An aspartate sits beside a hydrophobic strip on the helical surface of this target, a TolC family protein from a Verrucomicrobiota bacterium, and the starting nanobody met it with arginine side chains. All structures and changes in binding described here are model predictions, with no experiment behind them.

Target sequence: MTEQKMRDEISRQVVEAFTRFQSLNEQIDAAARALDAAEEGLRLAQTRKDFAVGIVLETIQAEQDLTRTRLDYFKVIVEFNKAQYALSKATGKL

Starting nanobody: EVQLVESGGGLVQPGGSLRLSCAASGFTFSRYRMAWFRQAPGKEREFVAESIRLAPAYYGASVVGRFTMSRDDSKNTVYLQMNSLRAEDTAVYYCAARSPSSGSRRDYYWGQGTLVTVSS

Structure prediction before any mutation:
Amino acid sequence: MTEQKMRDEISRQVVEAFTRFQSLNEQIDAAARALDAAEEGLRLAQTRKDFAVGIVLETIQAEQDLTRTRLDYFKVIVEFNKAQYALSKATGKL
Amino acid sequence: EVQLVESGGGLVQPGGSLRLSCAASGFTFSRYRMAWFRQAPGKEREFVAESIRLAPAYYGASVVGRFTMSRDDSKNTVYLQMNSLRAEDTAVYYCAARSPSSGSRRDYYWGQGTLVTVSS
């Protein structure tokens, strides 16, 4: 009974770590696509400004969007690496 | 025509270190996601590390804390520094690249691989 409870707890920890890993992996892909889109948005805003048909506000907004997207991506990377350390600890590798 | 050429594999003792390189051509290197994977005999291909130019690399659980990925955009090259090597690190190591517009992990371009053997 007590030994089985401990075995069940360890299995739950591993399942939870794998589930979090899968979720963060999907979030990395989504954040990377958002970053690529923000970089393209800035490139387009600069192009319209260069042709003297865009306004400075468009470029400023695109730069702000890119900065926010970079920070969101960095946050996801940090969470992913933390989850990997947690998984490694749960399986006894670190 | 994307080309990825790995090098630096070899035989190393447990606890040793090895640095892999991957030279890339045929795409805009700074925009692509660069990764390392490995495949041990009889096992599924395993994620090792990935880096996008604007962020630190992220790692698989089996290598985190021991492996460090880096990139040199001026040379279109990525590196994998492998420290504290163990027998279970024995595998063919693949360099991989995927387009920034990719929605699928099947969209990786793959190198031919370089063999790393960790044995006493």

Numbering runs sequentially along each chain, not by an antibody scheme. The aspartate is target D29, which formed salt bridges with binder R33 and R98. The nanobody's CDR2 lay across target I28, Y73, F74, I77 and F80, while framework residues A61 and V64 rested near target Q84. Every substitution was made in the binder and compared with the current lead, initially the starting design.

## Step 1: CDR2 and CDR3

Y58→E/P100→K replaced a tyrosine packed against target I28, I77 and F80, and a proline that grazed target D36. The calculation strongly disfavored the pair and gave no reliable pose. Pressing a carboxylate against a hydrophobic patch is a likely cause, although the lysine may have contributed.

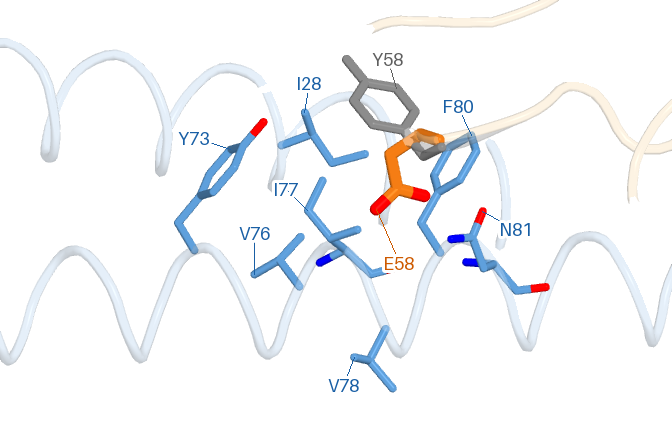
Y58→E laid onto the earlier pose near target I28, I77 and F80, with the old side chain gray, the new one orange and target residues blue. In every panel, a dashed line is a polar contact in that particular model; the text counts only contacts that most of the models share.

## Step 2: Neighboring tyrosines

Y58→V/Y59→F changed that same Y58 and its neighbor, whose backbone hydrogen-bonded to target N81 and Q84. The calculation had no real preference, so the lead stayed. V58 lost target I28 but still covered I77 and F80, and F59 kept the backbone bonds. A smaller nonpolar residue apparently sufficed at 58, and the hydroxyl at 59 seemed dispensable.

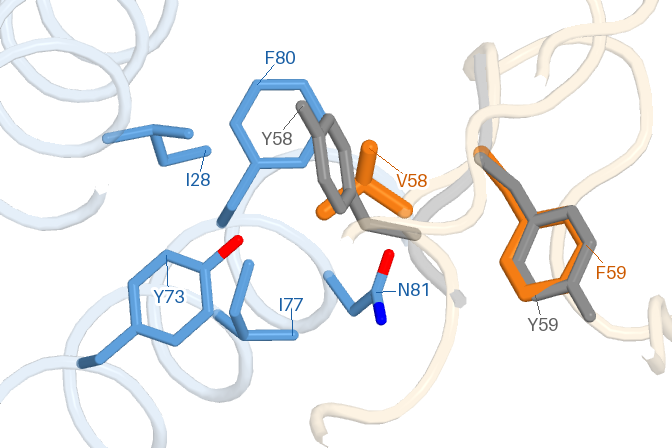
Y58→V/Y59→F beside target I28, I77, F80 and N81.

## Step 3: CDR1 and CDR2

Before R31→Y/P56→E, the arginine only brushed target E39 and the proline lay against target F74. The result was about even, and neither substitution was kept. The pose shifted: Y31 packed on target L35 and E39 and hydrogen-bonded to E39, while the E56 backbone bonded to target N81 and Q84. Binder L54 left target R70 and binder A55 left target Y73, so gains and losses may have canceled.

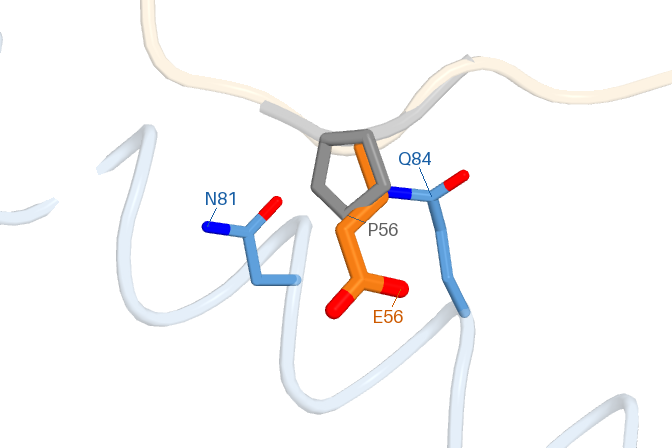
P56→E near target N81 and Q84, with the old binder laid onto the new pose.

## Step 4: A CDR3 serine

S101→A removed a hydroxyl from a residue with no steady target contact. It was neither favored nor disfavored, and the lead stood. The alanine just reached target D36, probably too lightly to matter. Elsewhere, binder R53 gained packing on target E39 and binder L54 lost target R70.

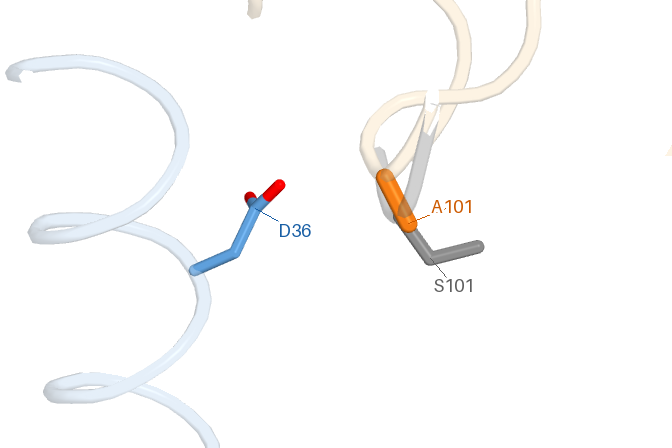
S101→A next to target D36.

## Step 5: Position 105

R105→E reversed the charge of a CDR3 residue in glancing contact with target N25. The calculation was indifferent, and the arginine stayed. E105 found no lasting partner, and binder R53 and L54 shifted as in step 4. In this design, position 105 seemed too loosely engaged for its charge to count.

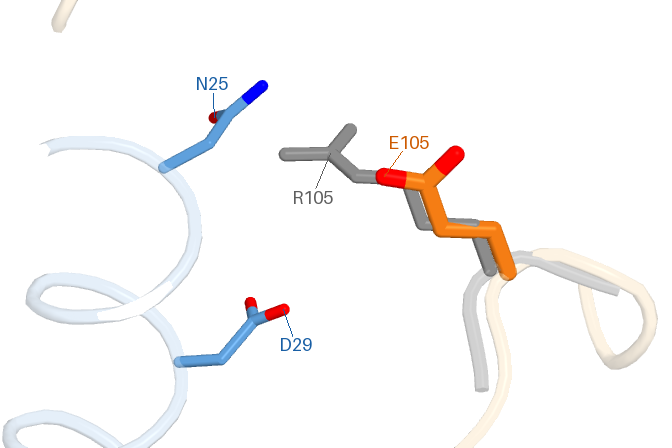
R105→E near target N25 and D29.

## Step 6: CDR3 arginines

R98→W/R105→Y put aromatics in place of a salt bridge to target D29 and the faint contact with target N25. This was heavily disfavored, with no trustworthy pose. Since R105 had just tolerated replacement, suspicion falls on position 98, where tryptophan adds bulk and cannot balance the aspartate's charge. That substitution was never tested alone.

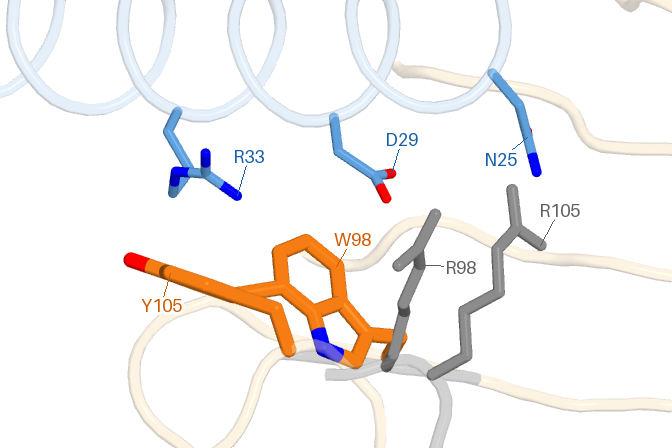
R98→W/R105→Y laid onto the earlier pose, with target N25, D29 and R33.

## Step 7: Positions 102 and 105

S102→G/R105→H changed a serine with no regular target partner and the arginine skimming target N25. The prediction hardly moved, leaving the lead in place. Neither new residue held a contact, which suggests that both positions were peripheral at this stage. Binder L54 again lost target R70.

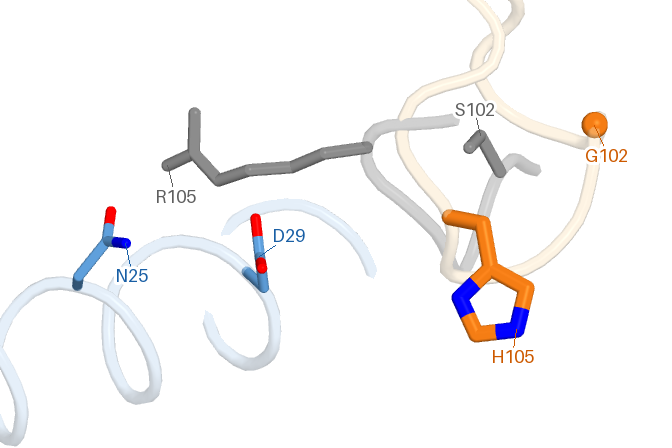
S102→G/R105→H with target N25 and D29.

## Step 8: Positions 33 and 56

R33→E/P56→T altered the CDR1 arginine paired with target D29 and the proline on target F74. The calculation came down strongly against it and could not place the binder confidently. Glutamate would plausibly repel D29, though losing the proline's packing and rigidity could also have hurt.

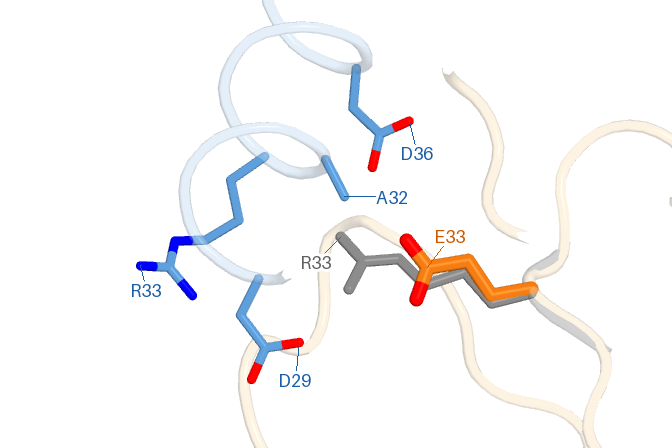
Binder R33→E laid onto the earlier pose, facing target D29, A32, R33 and D36.

## Step 9: CDR1 arginines

R31→N/R33→K exchanged the residues that grazed target E39 and bridged to target D29, respectively. The pair was disfavored, and its pose was uncertain. Lysine preserves charge but not arginine's reach or hydrogen-bonding geometry, while asparagine removes a positive charge near acidic target residues. Either could have been responsible.

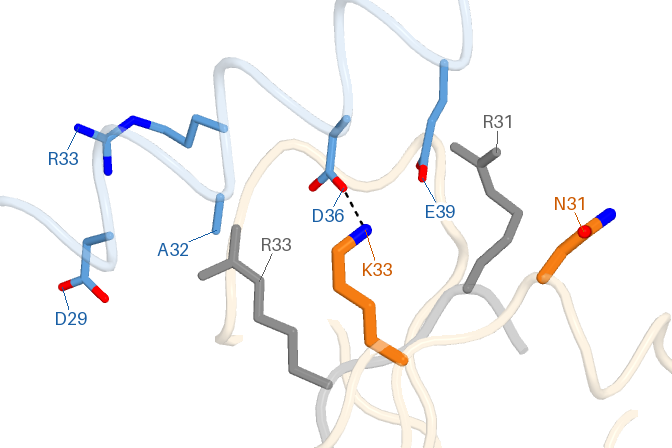
Binder R31→N/R33→K near target D29, D36 and E39.

## Step 10: Positions 54 and 102

L54→D/S102→V replaced a CDR2 leucine lying on target L35 and R70, along with a serine that had no stable contact. The calculation favored this variant, and it became the current lead. D54 formed a salt bridge with target R70, and binder R53 gained one with target D36 plus packing on E39. V102 remained unengaged, so the changes around CDR2 are the likelier explanation, though they were not isolated.

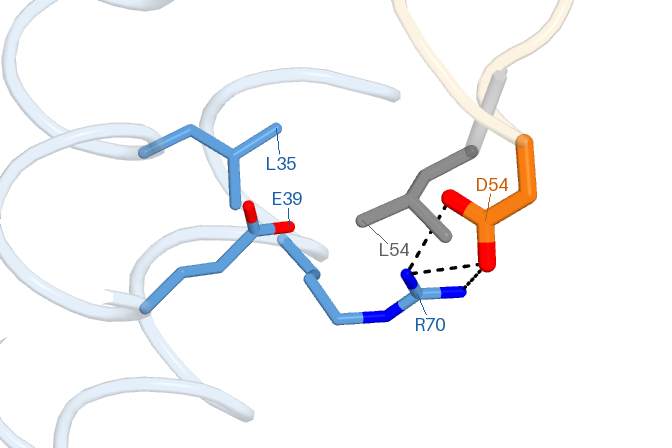
L54→D among target L35, E39 and R70.

## Step 11: Positions 100 and 102

P100→I/V102→S changed the proline at the edge of target D36 and returned the unengaged valine to serine. This was favored, and both substitutions were carried forward. I100 packed against target A32 and D36, while S102 brushed target R33. Binder R31 gained a salt bridge to target D36 and binder R105 a hydrogen bond to target N25, although binder R33 now sat near the like-charged target R33. Isoleucine may have filled space that proline could not reach.

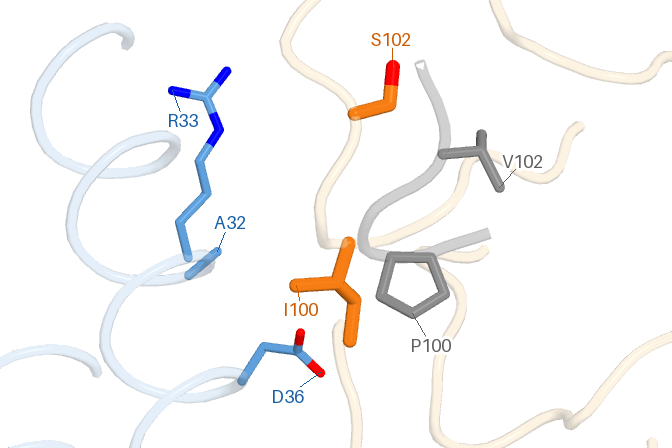
P100→I/V102→S against target A32, R33 and D36.

## Step 12: Positions 59 and 100

Y59→R/I100→V changed the tyrosine whose backbone bonded to target N81 and Q84, and shortened the isoleucine on target A32 and D36. It was strongly disfavored, and no dependable pose emerged. Arginine can make the same backbone bonds, so the ring at 59, which phenylalanine had preserved, may help support the loop. Reduced packing at 100 is another possibility.

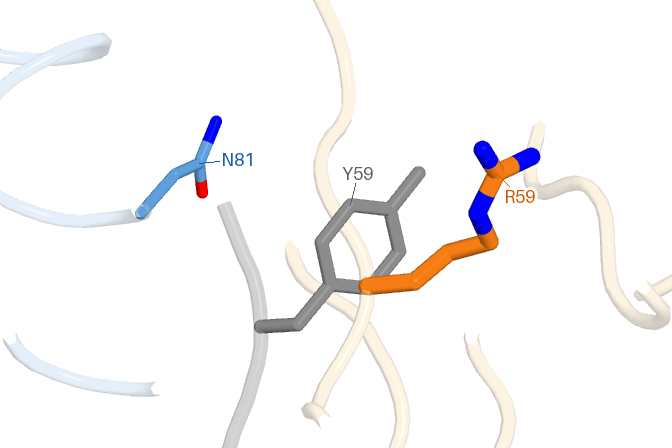
Y59→R beside target N81.

## Step 13: Position 54

D54→G removed the side chain that formed the salt bridge with target R70. The calculation favored glycine, making this the current lead. G54 only grazed target F74, and binder R31 gained packing on target D36. Meanwhile, binder R53 lost its packing on target E39, binder R105 lost a hydrogen bond to target N25, and binder E50 came close to the like-charged target D29. These contacts do not explain the gain; perhaps glycine let the loop turn with less strain.

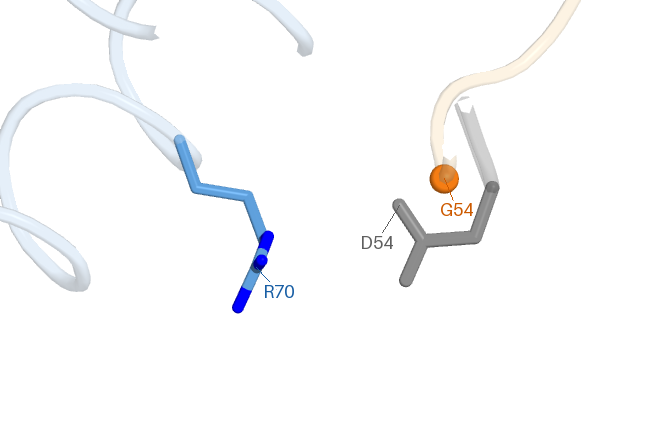
D54→G near target R70.

## Step 14: Positions 33 and 102

R33→F/S102→N replaced the binder arginine that packed and paired with target D29 while sitting close to target R33, and the serine that skimmed target R33. The pair was favored by the calculation and became the current lead. F33 packed on target I28 and A32, and N102 held no contact. The like-charge pairing of arginines disappeared, as did that of binder E50 with target D29, though binder I52 lost a contact with target A32. Nonpolar packing and reduced repulsion probably outweighed the lost salt bridge, but a contribution from N102 cannot be excluded.

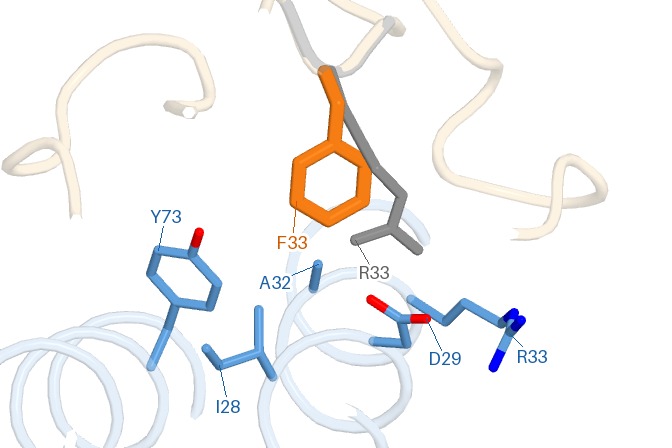
Binder R33→F among target I28, D29, A32 and R33.

## Step 15: Position 31

R31→N, this time alone, replaced an arginine now in a salt bridge with target D36. The calculation disfavored it. N31 made no steady contact, and binder R105 lost the interactions it had by then formed with target N25 and D29. New contacts from binder F47, G103 and R106, to target F80, R33 and N25 respectively, apparently did not compensate. The R31 bridge may have helped hold the neighboring CDR3 in position.

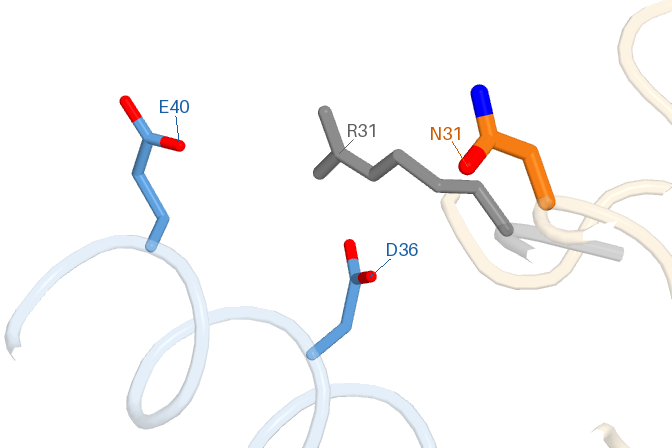
R31→N near target D36 and E40.

## Step 16: Position 101

S101→V enlarged a residue that lightly touched target R33 and D36. The calculation saw little difference, and serine was retained. Valine touched the same residues just as lightly, while binder I100 added packing on target R33. As with alanine earlier, this position seemed to offer little grip.

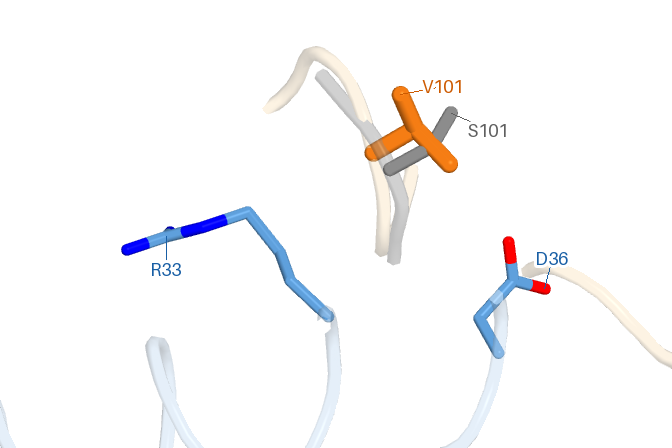
S101→V beside target R33 and D36.

## Step 17: Position 105 again

R105→D replaced an arginine that now packed on target N25, hydrogen-bonded to its backbone and formed a salt bridge with target D29. It was sharply disfavored, leaving no credible pose. Aspartate would likely forfeit those interactions and repel D29. Glutamate had been tolerated in step 5, but the arginine was scarcely engaged then, so the position's role appears to have changed as the interface developed.

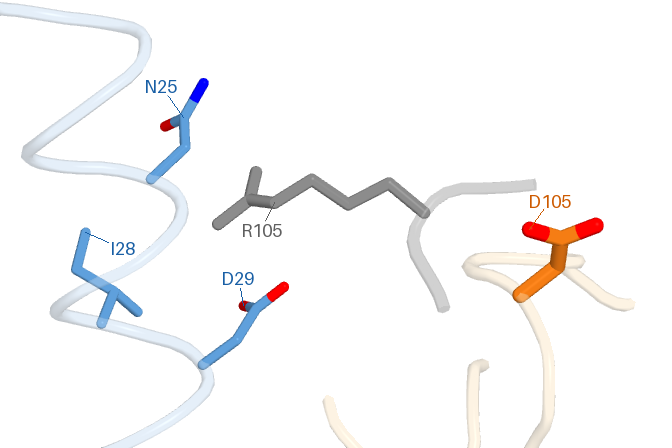
R105→D laid onto the earlier pose near target N25, I28 and D29.

## The final design

The best design overall came from step 14 and differed from the start by R33→F/L54→G/P100→I/S102→N. The calculation strongly favored it over the starting nanobody and predicted its interface with confidence.

Final sequence: EVQLVESGGGLVQPGGSLRLSCAASGFTFSRYFMAWFRQAPGKEREFVAESIRGAPAYYGASVVGRFTMSRDDSKNTVYLQMNSLRAEDTAVYYCAARSISNGSRRDYYWGQGTLVTVSS

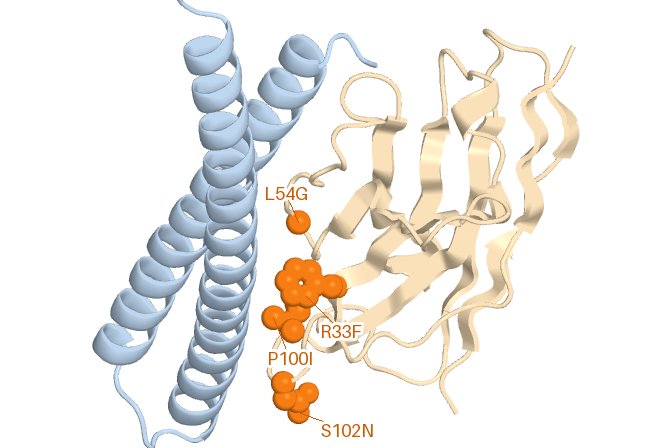
The final complex, with the target pale blue, the binder pale orange and side chains that differ from the start as orange spheres.

## What this target wants

The predictions favored nonpolar coverage of the hydrophobic strip. Binder I52, A55 and P56 covered target Y73 and F74, and binder Y58 covered target I28, I77 and F80, with valine tolerated there. Binder F33 and I100 extended that packing over target A32. The backbone of binder residues 57, 59 and 61 supplied hydrogen bonds to target N81 and Q84, and framework A61 and V64 added packing nearby. Position 59 accepted tyrosine or phenylalanine, position 54 did best as glycine, and position 101 showed little preference.

Along the acidic edge, the predictions favored arginines: binder R31 for target D36, and binder R98 and R105 for target D29. They argued against shortening R31 or making an engaged R105 acidic. Acids at binder 33 or 58, tryptophan at 98 and arginine at 59 also look risky, although each was tested only alongside another substitution. Not every salt bridge was worth keeping, since the favored design had given up those at positions 33 and 54.